Biochemist: This site on the ribosome maturation factor RimM sets exposed aromatic and other nonpolar side chains, mostly on strands, beside both acidic and basic ones. A binder has to cover the greasy part without stranding the charges. Ours is a helical minibinder.

The target sequence is: MANYFNIGKLAAAYGTDGEFVLRHSLGKKTALKDITAVFIEERKDSFMPYFIQKAKAKDAENTYLKLEGIDTREATRVLMQKGVYLEEADFKGLASSAAPLSLLGFKVEDKEAGLLGEIEEIIEMPQQVLAKVMFKEQEMLLPLNEQTLLKIDKKQQIVYLELPDGLLDIYLGK

The starting design is: DILEQLEALEVEELSDEELERAVEYYAELYMQGLKGKPPSPKQIRIFRRFLRDYLRREQRRRRRRRQ

Structural biologist: The structures are modelled, so every effect on binding is a prediction rather than a measurement. The binder's third helix lies across the target's Phe47, Met48, Pro49 and Phe51, the second helix also reaches that patch, and the first meets the target's Arg43.

Biochemist: How do L3F and R49F, in the first trial, affect recognition of the target?

Structural biologist: Predicted recognition suffers. The binder's Leu3, in the first helix, rests against the target's Arg43, and its Arg49, in the third, forms a salt bridge with the target's Glu87. The variant has no reliable placement. Phenylalanine cannot keep that salt bridge, but either mutation could be responsible.

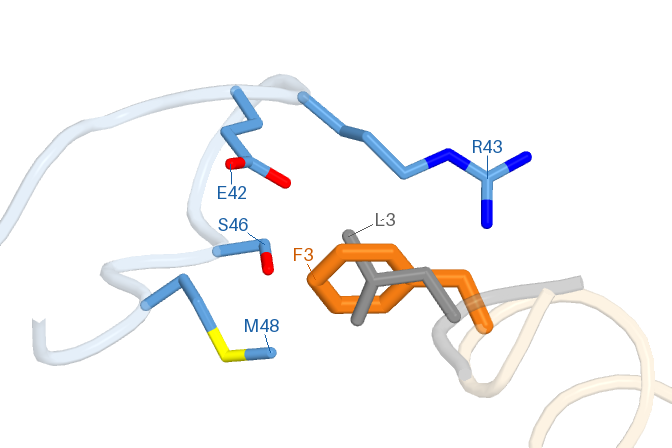
L3F beside the target's Glu42, Arg43, Ser46 and Met48, with the old side chain gray, the new one orange and target residues blue. Only one of the repeated predictions is pictured each time, with dashes for its possible hydrogen bonds; the text follows the consensus of the predictions, so the two can differ.

Biochemist: Is the binder worse after Y30F and Q43T than the running best is?

Structural biologist: Yes, it is predicted to bind far worse. The binder's Tyr30, in the second helix, lies against the target's Met48, and its Gln43, in the third, against Phe51. One loses a hydroxyl, the other becomes shorter and branched. With no dependable model of the complex, I cannot separate their effects.

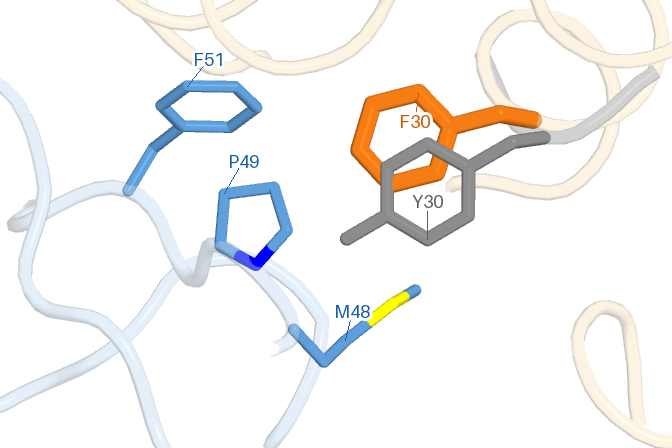
Y30F, overlaid on the earlier design's pose, with the target's Met48, Pro49 and Phe51.

Biochemist: Is the L3M and D53E variant likely to gain or lose affinity?

Structural biologist: Likely neither; predicted affinity holds. Methionine takes over leucine's contact with the target's Arg43. In the binder's third helix, Asp53 only grazes the target's first residues, while the longer Glu53 hydrogen-bonds to its Tyr4. The binder's Asp1 loses its salt bridge to Arg43, so gain and loss may cancel. We keep the starting design.

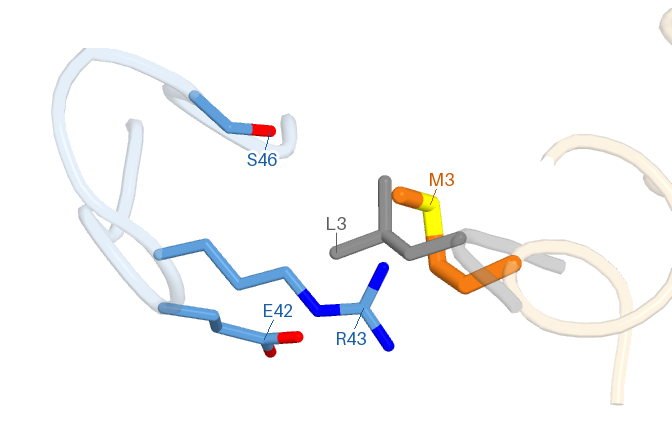
L3M near the target's Glu42, Arg43 and Ser46.

Biochemist: Should L3R alone be considered a downgrade from the running best?

Structural biologist: Yes, a predicted downgrade, with no convincing docked arrangement. It puts a positive charge where leucine touches the target's positive Arg43, so repulsion is a plausible cause.

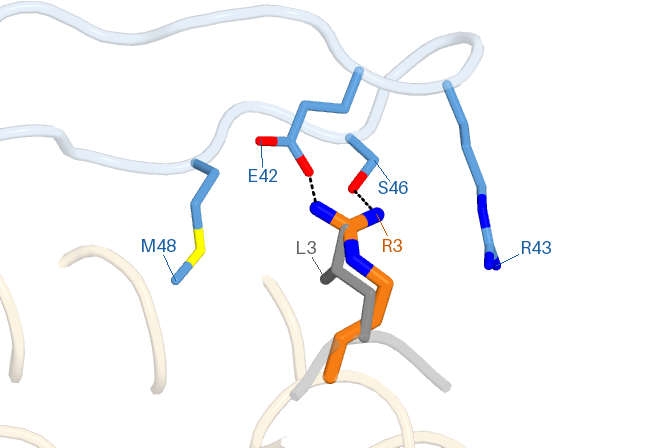
L3R with the target's Glu42, Arg43, Ser46 and Met48.

Biochemist: Any binding benefit from L34W?

Structural biologist: No predicted benefit, and no harm. Leu34, in a binder loop, only brushes the target's Gly69, whereas the broad tryptophan ring reaches its Phe51 and Glu68. But the binder's Tyr30 leaves the target's Met48, and its Ile46 leaves Pro49. The extra bulk seems to trade one set of contacts for another, and it is not kept.

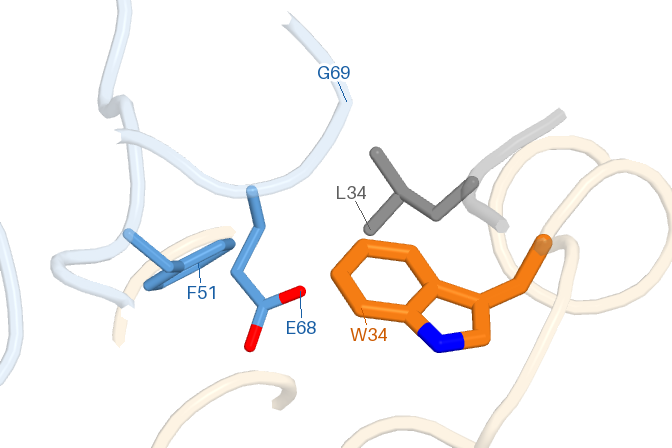
L34W beside the target's Phe51, Glu68 and Gly69.

Biochemist: What does F47R do to recognition?

Structural biologist: Recognition is expected to suffer. The binder's own Phe47, in the third helix, covers the target's Met48 and Pro49. The arginine variant finds no trustworthy pose, probably because a charged group is costly to bury against that nonpolar surface.

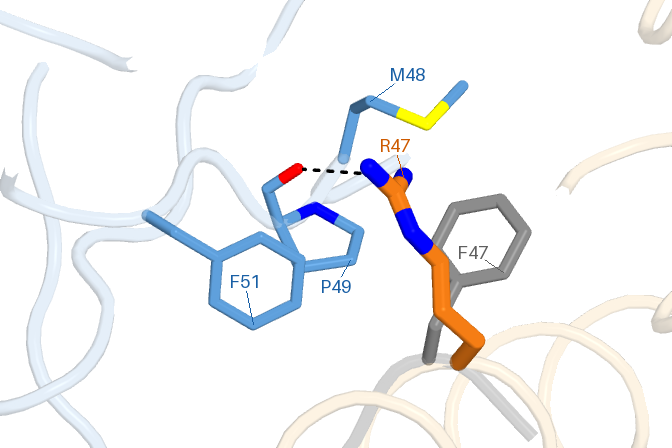
F47R at the target's Met48, Pro49 and Phe51.

Biochemist: Do L3Q and F50L make it a worse binder than the running best?

Structural biologist: Yes, far worse in the prediction, and its placement is uncertain. The binder's Phe50, in the third helix, spans the target's Phe47, Met48 and Pro49, and leucine offers less surface and no ring. That may matter, but glutamine also replaces the binder's nonpolar Leu3 beside the target's Arg43.

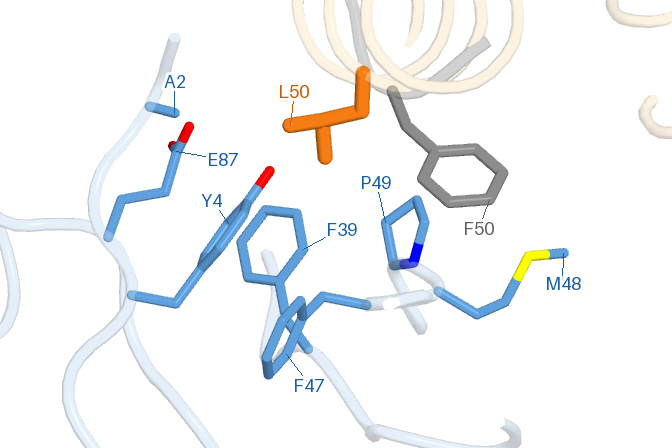
F50L, overlaid on the earlier design's pose, with target residues including Phe39, Phe47, Met48 and Pro49.

Biochemist: Would you expect E4L with K42G to gain or lose affinity?

Structural biologist: Likely to lose it. The binder's Glu4, in the first helix, hardly meets the target's Arg43, but its Lys42, in the third, lies along the target's loop residue Thr36 and hydrogen-bonds to it. Glycine removes that side chain and tends to loosen helices. I suspect K42G, though it is not isolated and the variant has no clear pose.

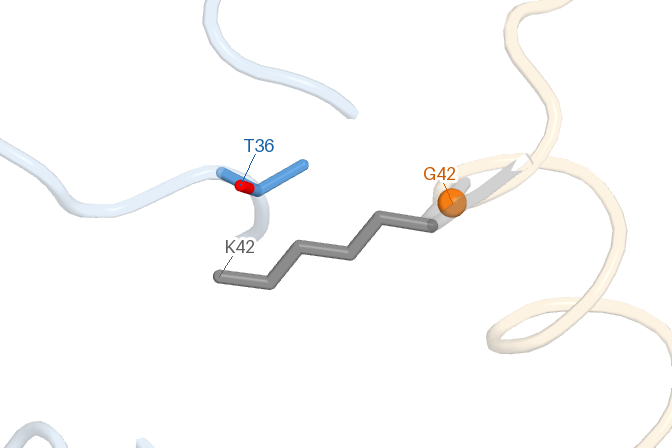
K42G next to the target's Thr36.

Biochemist: Does R57L count as a downgrade?

Structural biologist: No, a predicted upgrade, and it becomes the running best. The binder's Arg57, in the third helix, hydrogen-bonds to the backbone of the target's loop residue Asp45; leucine nestles against Asp45 instead. The binder's Tyr54 gains a hydrogen bond to the target's Arg43, while its Asp1 and Leu3 lose their contacts there. A compact, uncharged side chain may sit more comfortably by this loop, which also carries the target's Lys44.

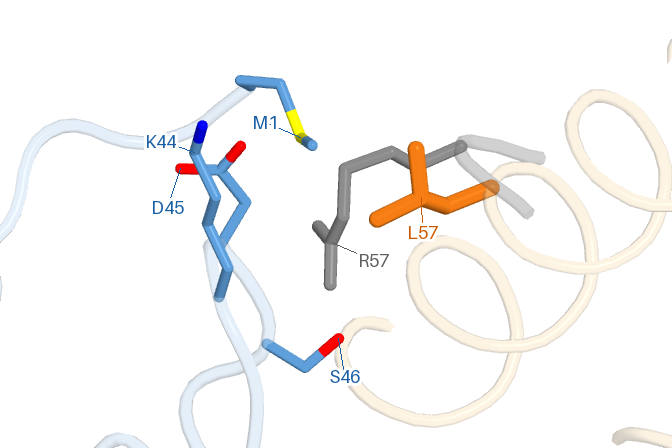
R57L with the target's Met1, Lys44, Asp45 and Ser46.

Biochemist: On that background, any benefit from E7M and Y30L?

Structural biologist: None; the pair is a large predicted liability, with no credible pose. The binder's Glu7, in the first helix, touches the target's Arg43 and forms a salt bridge with it, which methionine cannot do. Y30L removes the ring lying on the target's Met48. Either loss could matter.

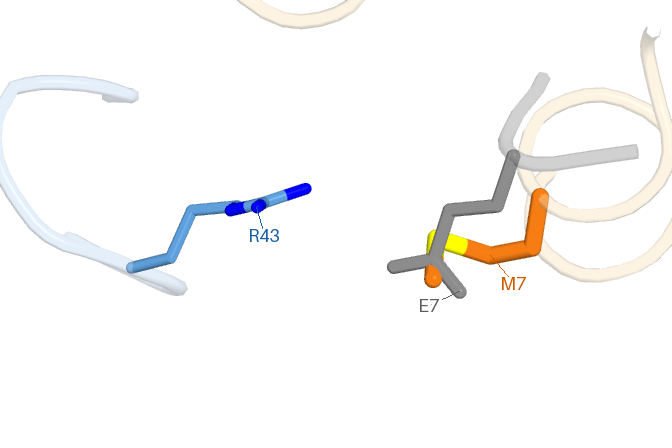
E7M beside the target's Arg43.

Biochemist: Could you help me understand how I2F and D53E affect recognition?

Structural biologist: Predicted recognition improves, and both are carried forward. The binder's Ile2, near its amino terminus, skims the target's Met48, but Phe2 makes no lasting contact, nor does position 53 before or after. The binder's Leu3 now lies on Met48, and its Glu7 keeps the salt bridge to the target's Arg43 but loses the close packing. These contacts do not clearly explain the gain.

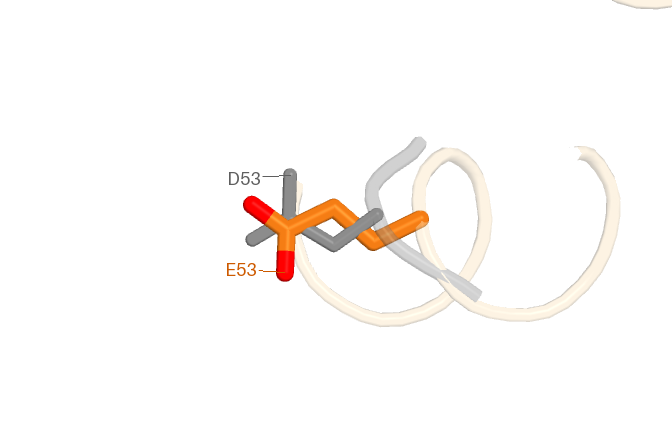
D53E, with no target residue close enough to be drawn.

Biochemist: Is the binder worse after Y30M and F50E?

Structural biologist: Yes, it is modelled as far worse, without a dependable placement. The binder loses the Tyr30 ring from the target's Met48 and the Phe50 ring from its Phe47, Met48 and Pro49. A carboxylate on that greasy patch would shed water with little compensation, though Y30M may contribute too.

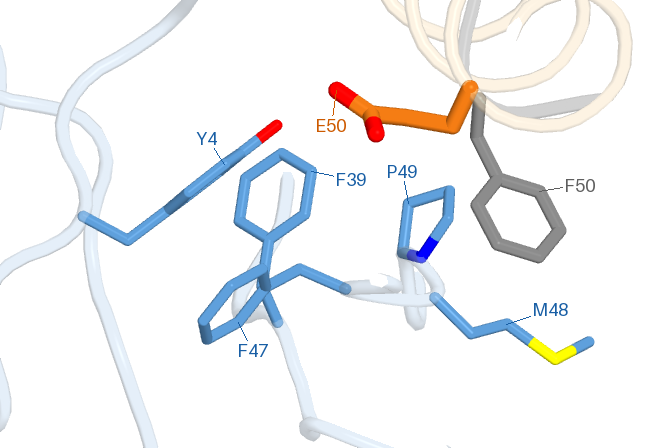
F50E, overlaid on the earlier design's pose, with the target's Tyr4, Phe39, Phe47, Met48 and Pro49.

Biochemist: Assess whether I46L with R49I is likely to gain or lose affinity.

Structural biologist: Likely to lose a great deal. The binder's Ile46, in the third helix, fits among the target's Thr36, Phe39, Pro49 and Phe51, where leucine's different branching might fit poorly. R49I also removes the salt bridge to the target's Glu87. No reliable pose emerges to distinguish these explanations.

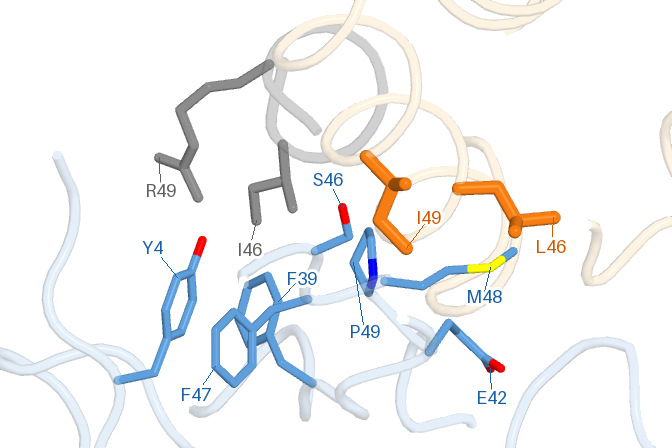
I46L and R49I, overlaid on the earlier design's pose, with target residues including Tyr4, Phe39, Phe47 and Pro49.

Biochemist: Should we consider K42N with Q43V a downgrade?

Structural biologist: Yes, a large predicted downgrade. Lys42 rests on the target's Thr36, and asparagine hydrogen-bonds to it instead. Valine keeps Gln43's contact with the target's Phe51, but the binder's Met31, in the second helix, loses that ring. Both replacements are also poorer helix formers, which may add to a drop that the contacts only partly explain.

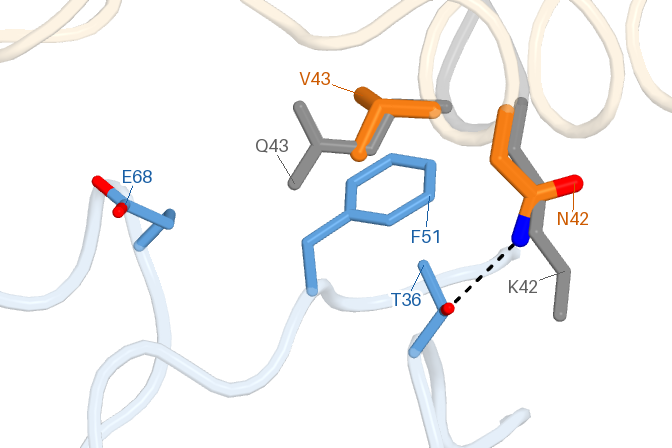
Q43V and K42N with the target's Thr36, Phe51 and Glu68.

Biochemist: Any binding benefit from L19I and Y54R?

Structural biologist: Yes, a predicted benefit, and both join the running best. Binder position 19, in the second helix, has no persistent target contact either way. Tyr54, in the third, touches the target's Ser46 and Arg43, hydrogen-bonding to the latter. Arginine instead lies against the target's Glu42 and forms a salt bridge. That pairing may outweigh the nearby positive charge of Arg43, although L19I could help indirectly.

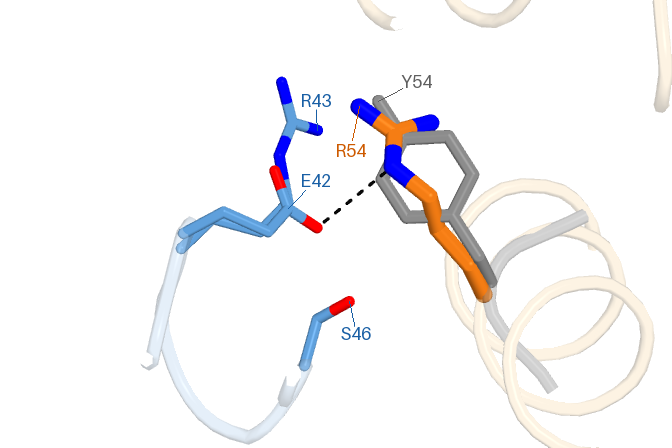
Y54R among the target's Glu42, Arg43 and Ser46.

Biochemist: How does recognition respond to F47Y and F50Y?

Structural biologist: It suffers greatly in the prediction. At binder position 47, tyrosine keeps the target's Phe51 but loses Met48 and Pro49. Tyr50 retains phenylalanine's contacts and adds a hydrogen bond to the target's Glu42. The binder's Leu3 and Tyr30 both leave Met48, Tyr30 shifting to Phe51, and its Glu7 loses the salt bridge to the target's Arg43. One or both hydroxyls seem to disturb the fit around Met48.

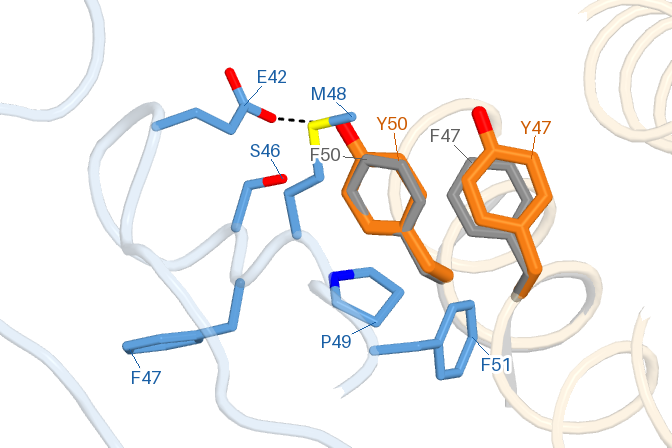
F50Y and F47Y with the target's Glu42, Ser46, Phe47, Met48, Pro49 and Phe51.

Biochemist: Which design is best overall?

Structural biologist: The one carrying I2F, L19I, D53E, Y54R and R57L. It is predicted to bind far better than the start, with a confidently modelled interface.

Its sequence is: DFLEQLEALEVEELSDEEIERAVEYYAELYMQGLKGKPPSPKQIRIFRRFLRERLRLEQRRRRRRRQ

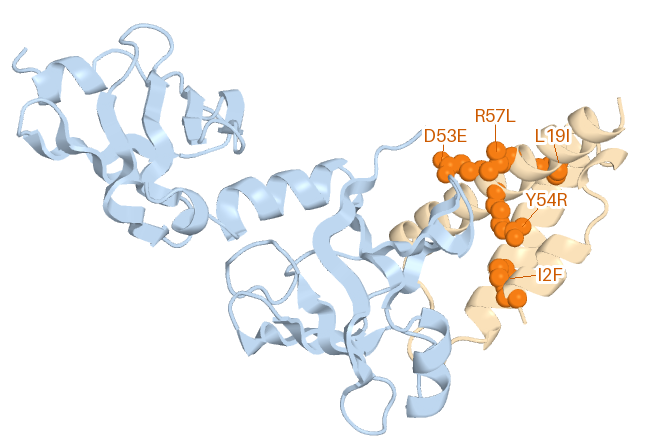
The final complex, with the target pale blue, the binder pale orange and side chains that differ from the start as orange spheres.

Biochemist: So what does this target want from a binder?

Structural biologist: The predictions favor a nonpolar core: the binder's Ile46, Phe47 and Phe50 over the target's Phe39 and its Phe47 to Phe51 stretch. The binder's Leu3 and Tyr30 flank Met48, and its Met31 and Gln43 cover Phe51. At the rim they favor long, charged binder side chains: Glu7 and Glu58 for the target's Arg43, Arg49 for Glu87, Arg54 for Glu42, and Lys42 along Thr36. Leucine suits binder position 57, against the target's Asp45.

They disfavor arginine at binder positions 3 and 47. Variants that add polar groups to the core, replace Tyr30 or Arg49, or shorten Lys42 or Gln43 also fare poorly, though that evidence comes from paired mutations.